Client: The target is a transcriptional coactivator p15 (PC4) C-terminal domain-containing protein from Verrucomicrobiota.

Target sequence: MKLRQAQVWKVGSDYFRIVKLERLVVDYKSTPTHNAKEGIHVRTSKKEFCRLIKGAELVQSPKTP

Starting nanobody: EVQLVESGGGLVKPGGSLRLSCAASGRTSDIQAMAWFRQAPGKEREFVSAISRGGNTHYADSVKGRFTISRDNAKNSLYLQMNSLRAEDTAVYYCAALLIYREGGRTIAKIYWGQGTLVTVSS

This is the structural model for those sequences.
């Protein structure tokens, strides 16, 4: 498992920021640009989130908690 | 490409209720999540609620317990039931859809917006 809160994944030209991470569920915010203030906060299963980021680049990772 | 059309806005007294609808058309099979945002005069647009394809919901703290988001997948429609309305809920409410699709071997995530529907909460 490589998911951590505050990670940002680049999916094509867009960004998925993990805002809350639970055992089976991920909350992420999807933004069209790096600096966008508008984003959709989506709650989904970890299984679905991992499918969405398959092959994506991890562009931001938090320091060790 | 997706088109989103909101309806159900209007004038309501504090404590009242309204139900907003958003009809989605076009390439709706690529929609991963739908959401409501709102923008009050002089303020930035803010997130209200979202529902994922799988039915998971999320609410902004300011609306929890008062607003309920729902979706009818057969009709490609999104709803927002707004109860116990307050003056500070006055805003233009926007429907949004997050689409995720592949193009040229790459995965694209894109947000589509409706035109908005006005909700006014006033005595």
């Amino acid at each position: 498992m490589k998911l951590r809160q505050a990670q940002v994944w680049k999916v094509g030209s867009d960004y998925f920021r993990i805002v809350k991470l639970e055992r089976l569920v991920v909350d992420y915010k999807s933004t069209p640009t790096h600096n966008a203030k508008e984003g959709i906060h989506v709650r989904t299963s970890k299984k679905e989130f991992c499918r969405l980021i398959k092959g994506a680049e991890l562009v931001q990772s938090p320091k060790t908690p | 490409e997706v088109q989103l059309v909101e309806s159900g806005g209007g004038l309501v007294k504090p404590g009242g209720s309204l139900r907003l609808s958003c009809a989605a058309s076009g390439r709706t099979s690529d929609i991963q999540a739908m959401a409501w945002f709102r923008q009050a005069p002089g303020k930035e647009r803010e997130f209200v609620s979202a529902i994922s394809r799988g039915g998971n919901t999320h609410y902004a703290d300011s609306v929890k317990g008062r607003f309920t988001i729902s979706r009818d997948n057969a009709k490609n429609s999104l709803y927002l039931q707004m109860n116990s309305l307050r003056a500070e809920d006055t805003a233009v409410y926007y429907c949004a859809a997050l689409l995720i699709y592949r193009e040229g071997g790459r995965t694209i995530a894109k947000i589509y917006w409706g035109q908005g529907t006005l909700v006014t909460v006033s005595s």

Consultant: Every structure and binding change here comes from a model's prediction of each variant's interface, not from measurement.

Client: The first trial is H58→F, in the nanobody's CDR2. What happens?

Consultant: It is predicted to be beneficial and becomes the baseline. The starting design has no reliable placement on the target, whereas F58 lies against target D27, H41, V42 and R43. A hydrophobic ring may suit this strand surface, though there are no earlier contacts to compare.

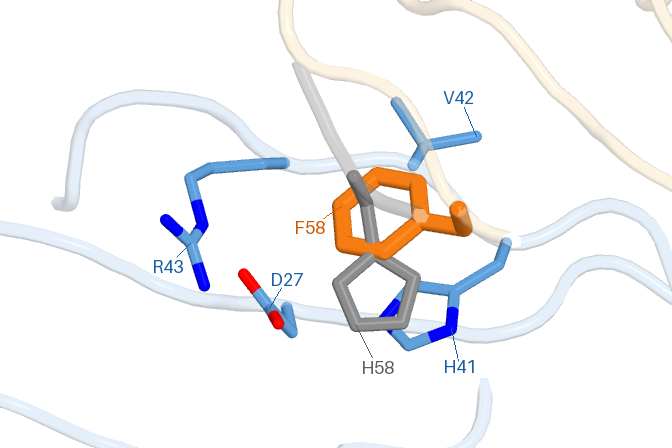
H58→F beside target D27, H41, V42 and R43, with the old side chain gray, the new one orange and target residues blue. These views use one predicted model apiece and draw its polar contacts as dashes; some don't hold up in repeat predictions, and the text doesn't count them.

Client: How about L98→I with I108→P, both in CDR3?

Consultant: The pair scores far below the baseline. L98 had rested on target S30 and I108 had grazed target G12, but now the binding position is uncertain. Branching near the backbone at 98 or a rigid proline at 108 could distort the loop.

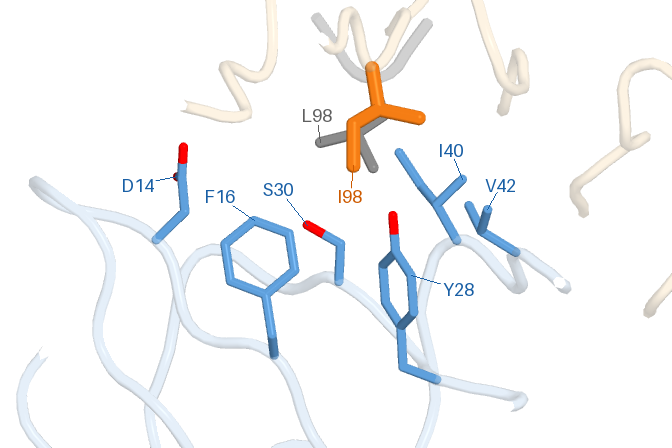
L98→I with target D14, F16, Y28, S30, I40 and V42.

Client: And A109→W with I111→Y, further along CDR3?

Consultant: That is computed to be strongly unfavorable, with no dependable complex. In the baseline, A109 sits against target V11 and F16, and I111 against target D14, T31 and I40. There may be too little room for one or both aromatic replacements.

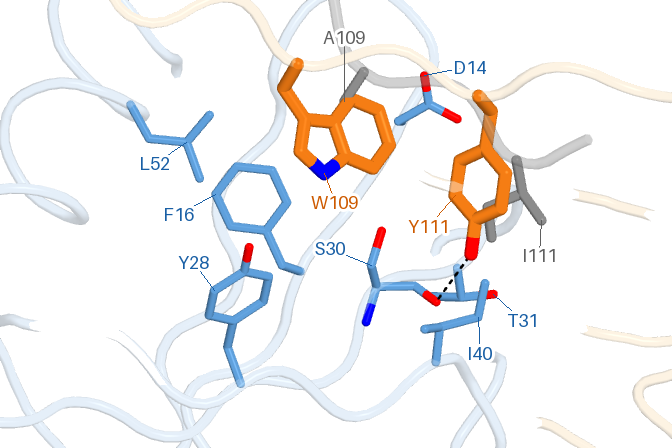
A109→W and I111→Y among target D14, F16, Y28, S30, T31, I40 and L52.

Client: What does A109→G do alone?

Consultant: It is predicted to be neutral and is not kept. Alanine's packing on target V11 and F16 gives way to backbone-to-backbone hydrogen bonds with target V11, S13 and D14, while binder L98 reaches target Y28. The closer backbone approach may just repay the lost methyl group.

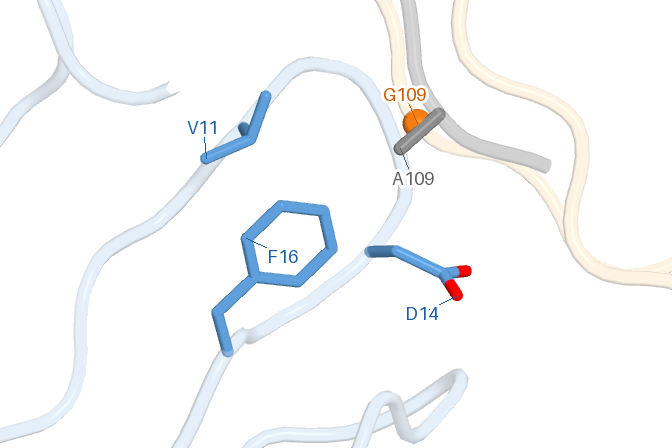
A109→G beside target V11, D14 and F16.

Client: What if A109→G comes with T107→S?

Consultant: Together they score above the baseline, and both carry forward. Position 107 shifts from target V11 to L52, on the helix, and G109 makes the same backbone bonds as before. Binder L98 gains target F16 and Y28, and I108 settles against target G12. Since the glycine alone is neutral, serine appears to make the difference in this pairing, perhaps by letting the loop relax.

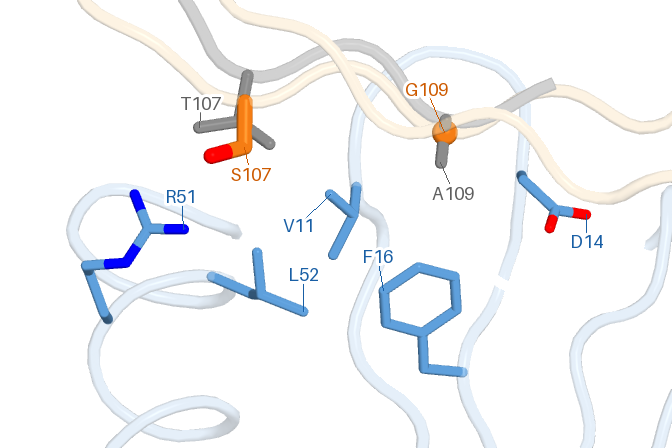
T107→S and A109→G with target V11, D14, F16, R51 and L52.

Client: Back in CDR2, how does F58→P fare?

Consultant: It is predicted to be highly deleterious. The ring that lay on target D27, H41 and R43 is gone, and the nanobody cannot be placed with confidence. Proline also lacks a backbone NH, so it may disrupt the binder's own strand.

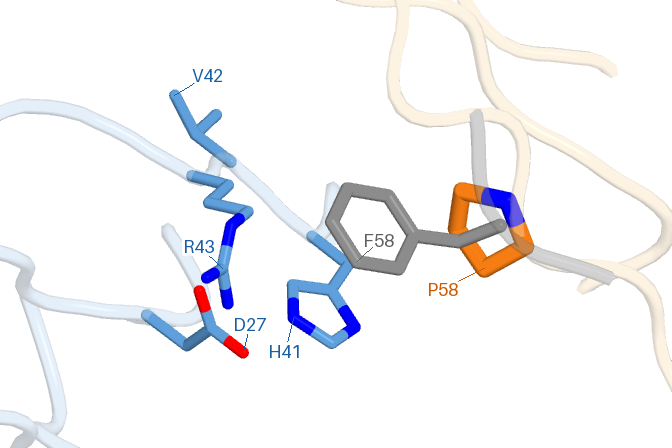
F58→P beside target D27, H41, V42 and R43.

Client: What about reversing a CDR3 charge with R102→E?

Consultant: It scores level with the baseline, so R102 stays. Glutamate replaces a like-charge approach to target R51 with a salt bridge, but binder G109 loses a hydrogen bond to target S13. These may cancel, or the charge pair may simply be worth little in water.

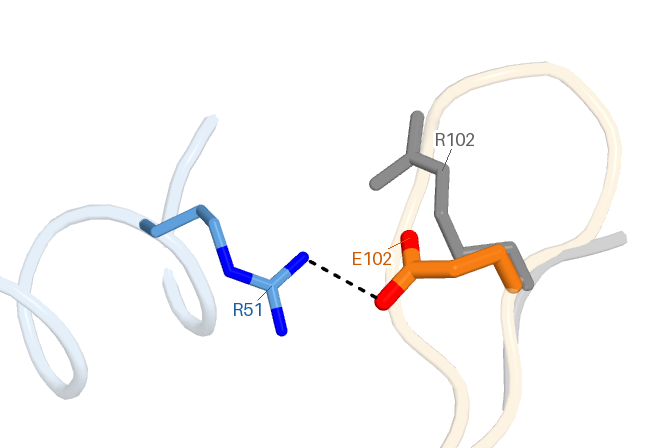
R102→E beside target R51.

Client: And S52→E, in CDR2?

Consultant: This mutation is computed to be favorable and joins the baseline. Both serine and glutamate hydrogen-bond to the backbone of target R43, so that contact does not explain it. Elsewhere, binder F47 gains target E38 and G39, and L98 gains target I40, while binder A33, F37 and N56 lose packing. The benefit may come from a shift in how the whole nanobody sits.

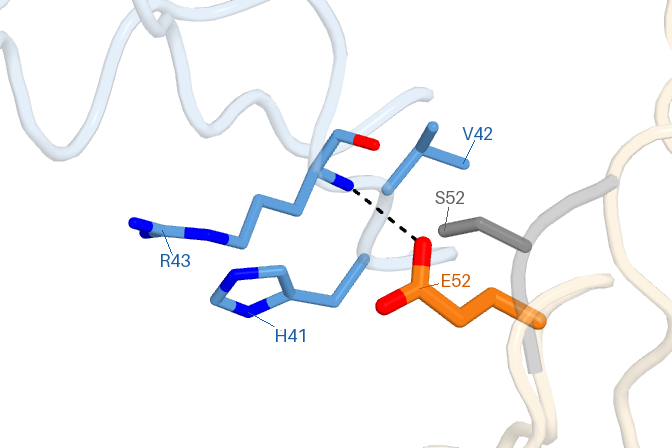
S52→E with target H41, V42 and R43.

Client: What comes of pairing A33→F in CDR1 with I111→H?

Consultant: The variant scores far below the baseline and has no convincing docked position. A33 had only brushed target I40, H41 and V42, while I111 had packed against target D14, S30, T31 and I40. Phenylalanine could crowd the strand, or polar histidine could be a poor substitute for isoleucine; this trial cannot separate them.

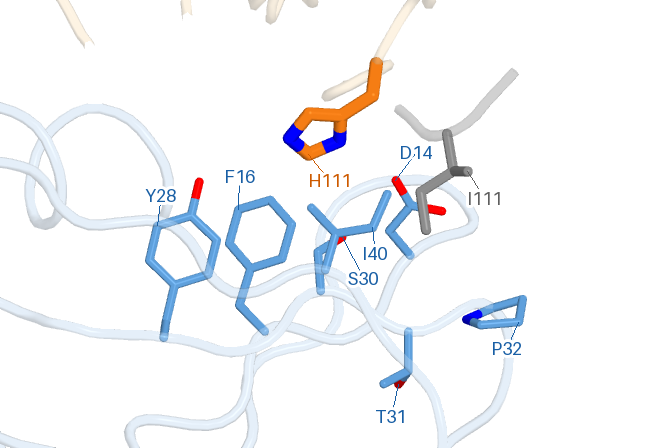
I111→H among target D14, F16, Y28, S30, T31, P32 and I40.

Client: How does L98→M compare?

Consultant: It is predicted to be neutral, and leucine stays. Methionine keeps target F16, Y28, S30 and I40 and adds V42, while binder E52 moves its hydrogen bond from target R43 to H41. This largely hydrophobic patch seems to accept either side chain, with no reward for extra reach.

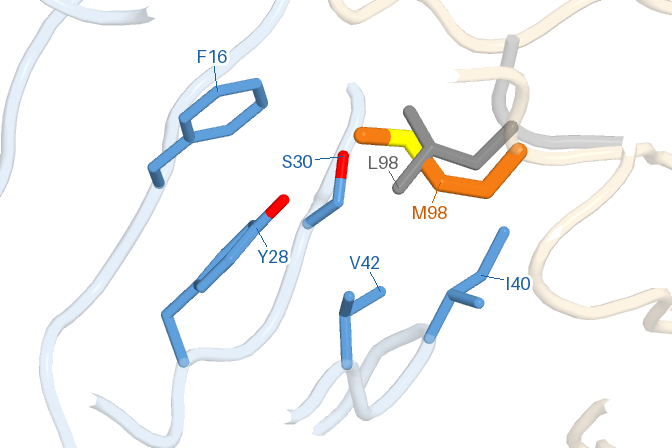
L98→M with target F16, Y28, S30, I40 and V42.

Client: And I111→V?

Consultant: That is computed to be strongly unfavorable. Valine retains target I40 but loses the packing on target D14, S30 and T31 and the backbone hydrogen bond to D14. Other contacts rearrange too, with binder L98 leaving target F16. Only one carbon is removed, which suggests that isoleucine's exact fit helps seat CDR3.

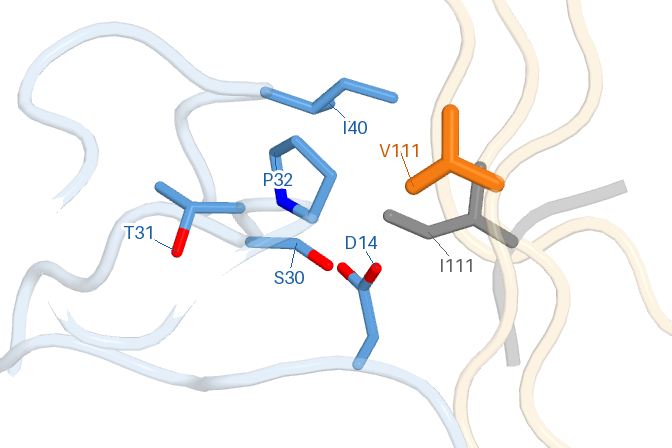
I111→V beside target D14, S30, T31, P32 and I40.

Client: What does G109→I give?

Consultant: It scores below the baseline. Glycine now only skims target V11, D14, F16 and L52, whereas isoleucine presses on V11, F16, Y28 and L52. However, binder L98 loses target F16 and Y28, and E52 loses its bond to target R43. The larger side chain seems to gain its contacts at the expense of others.

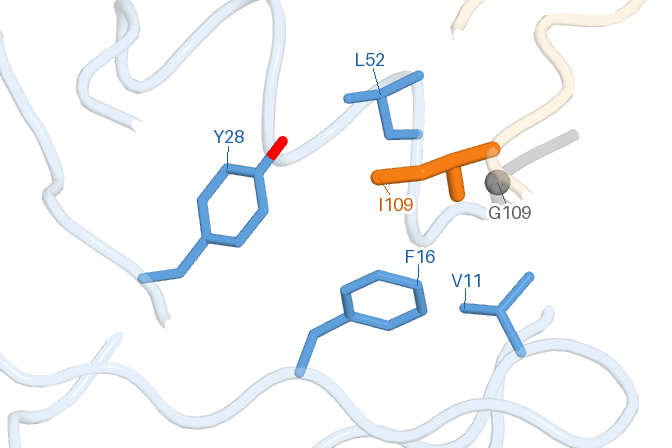
G109→I among target V11, F16, Y28 and L52.

Client: What about Q32→A in CDR1 with F58→H, restoring the original histidine?

Consultant: The combination is predicted to be beneficial and becomes the baseline. Local contacts hardly explain why: position 32 still grazes target V42, and 58 still rests on target H41. Binder E52 does gain packing against target H41 and V42, so CDR2 may sit more snugly. Neither mutation can be credited alone.

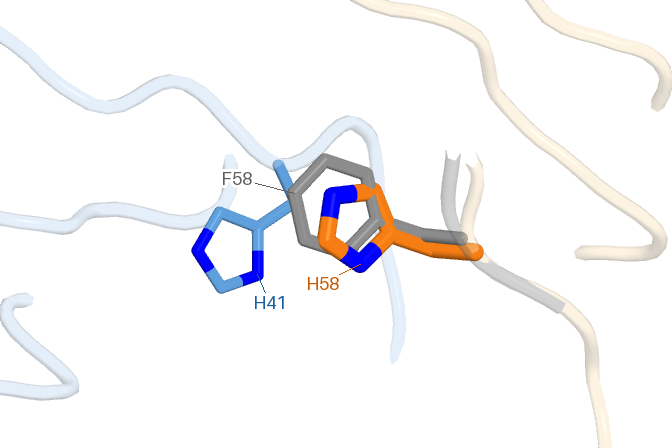
F58→H beside target H41.

Client: How does A96→I do, at the base of CDR3?

Consultant: It is predicted to be severely deleterious. Alanine makes only glancing contact with target I40, and with isoleucine no reliable arrangement emerges. Light contact evidently need not mean spare room for a branched side chain.

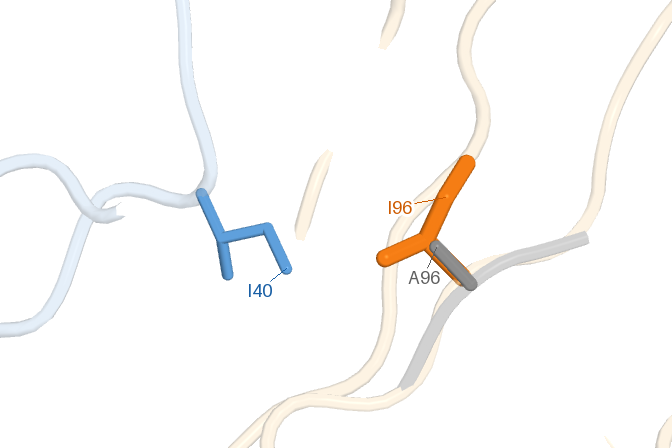
A96→I beside target I40.

Client: And H58→F together with G109→A?

Consultant: This trial scores far below the baseline. F58 keeps target H41 and A109 meets target F16 and L52, but binder A50 loses target I40, and E52 loses its packing on target H41 and V42. Both replacements appear in an earlier baseline, so their effect probably depends on the surrounding sequence. Which one costs more is unresolved.

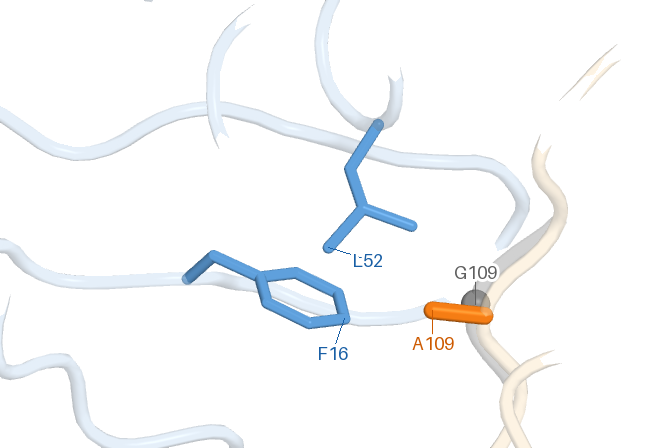
G109→A with target F16 and L52.

Client: What happens with A35→M in CDR1 and S107→Y?

Consultant: They are computed to be very unfavorable, leaving the complex poorly defined. A35 had fitted against target I40, and S107 against target R51 and L52. Both replacements are much larger, and either might push the surfaces apart.

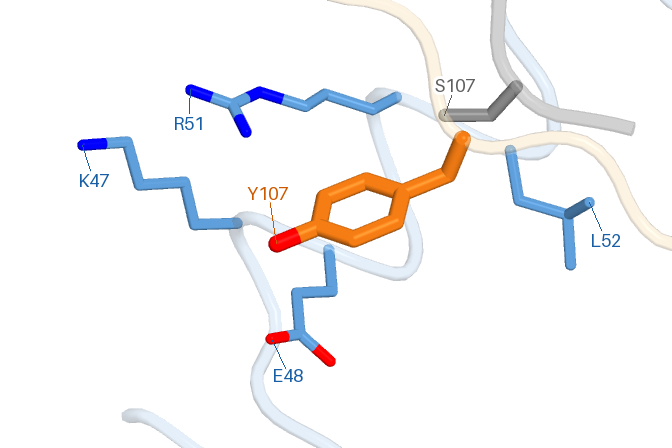
S107→Y, with the variant laid onto the earlier design's pose, near target K47, E48, R51 and L52.

Client: And N56→S, in CDR2?

Consultant: It is predicted to be neutral and is not adopted. Neither residue holds a consistent contact with the target, which probably explains the indifference.

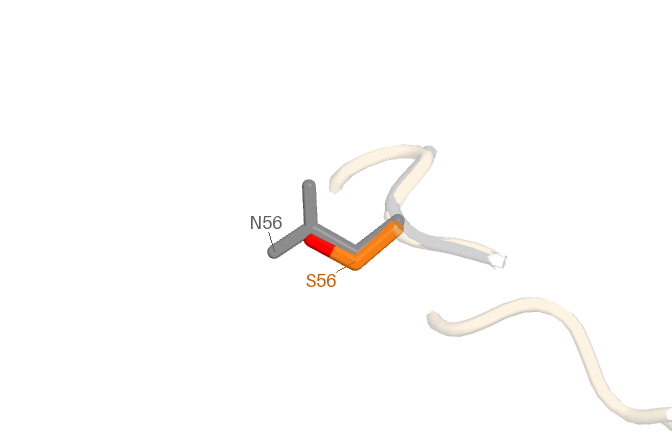
N56→S, with no target residue close enough to be drawn.

Client: Which design comes out best overall?

Consultant: It is the one carrying Q32→A, S52→E, T107→S and A109→G, with histidine back at 58. It scores far above the start, and its interface is predicted with confidence.

Final nanobody: EVQLVESGGGLVKPGGSLRLSCAASGRTSDIAAMAWFRQAPGKEREFVSAIERGGNTHYADSVKGRFTISRDNAKNSLYLQMNSLRAEDTAVYYCAALLIYREGGRSIGKIYWGQGTLVTVSS

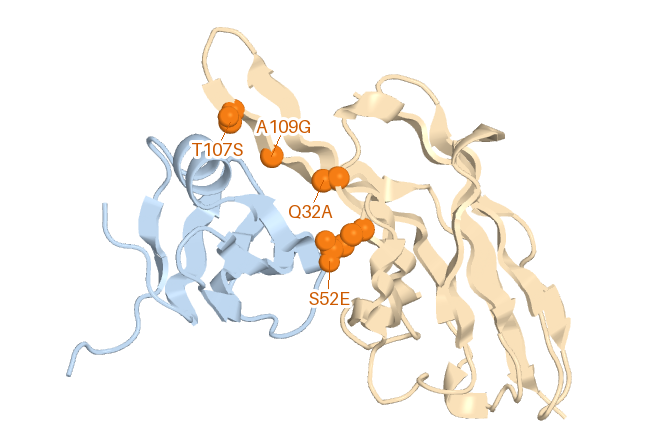
The final complex, with the target pale blue, the binder pale orange and side chains that differ from the start as orange spheres.

Client: So what does this target want from a binder?

Consultant: The predictions favor closely fitted hydrophobic side chains over the target's strands. Target I40 is central, surrounded by binder A35, F37, A50, L98 and I111. Leucine or methionine at 98 covers target F16 and Y28, while 111 prefers isoleucine even over valine. Framework F47 adds packing on target E38 and G39, and W113 on target P32.

In CDR2, they favor glutamate at 52 along target H41, V42 and R43, and a ring at 58 against target H41, with the choice of histidine or phenylalanine apparently depending on context. In CDR3, they favor small S107 and G109 together, with I100 and S107 meeting the target helix at L52.

They disfavor bulk at 96 and 109 and proline at 58. Large residues at 33, 35 and 107 and proline at 108 are also suspect, though seen only in paired mutations. An added salt bridge or extra packing brings no automatic predicted gain, so judge each new contact by what the rest of the interface gives up.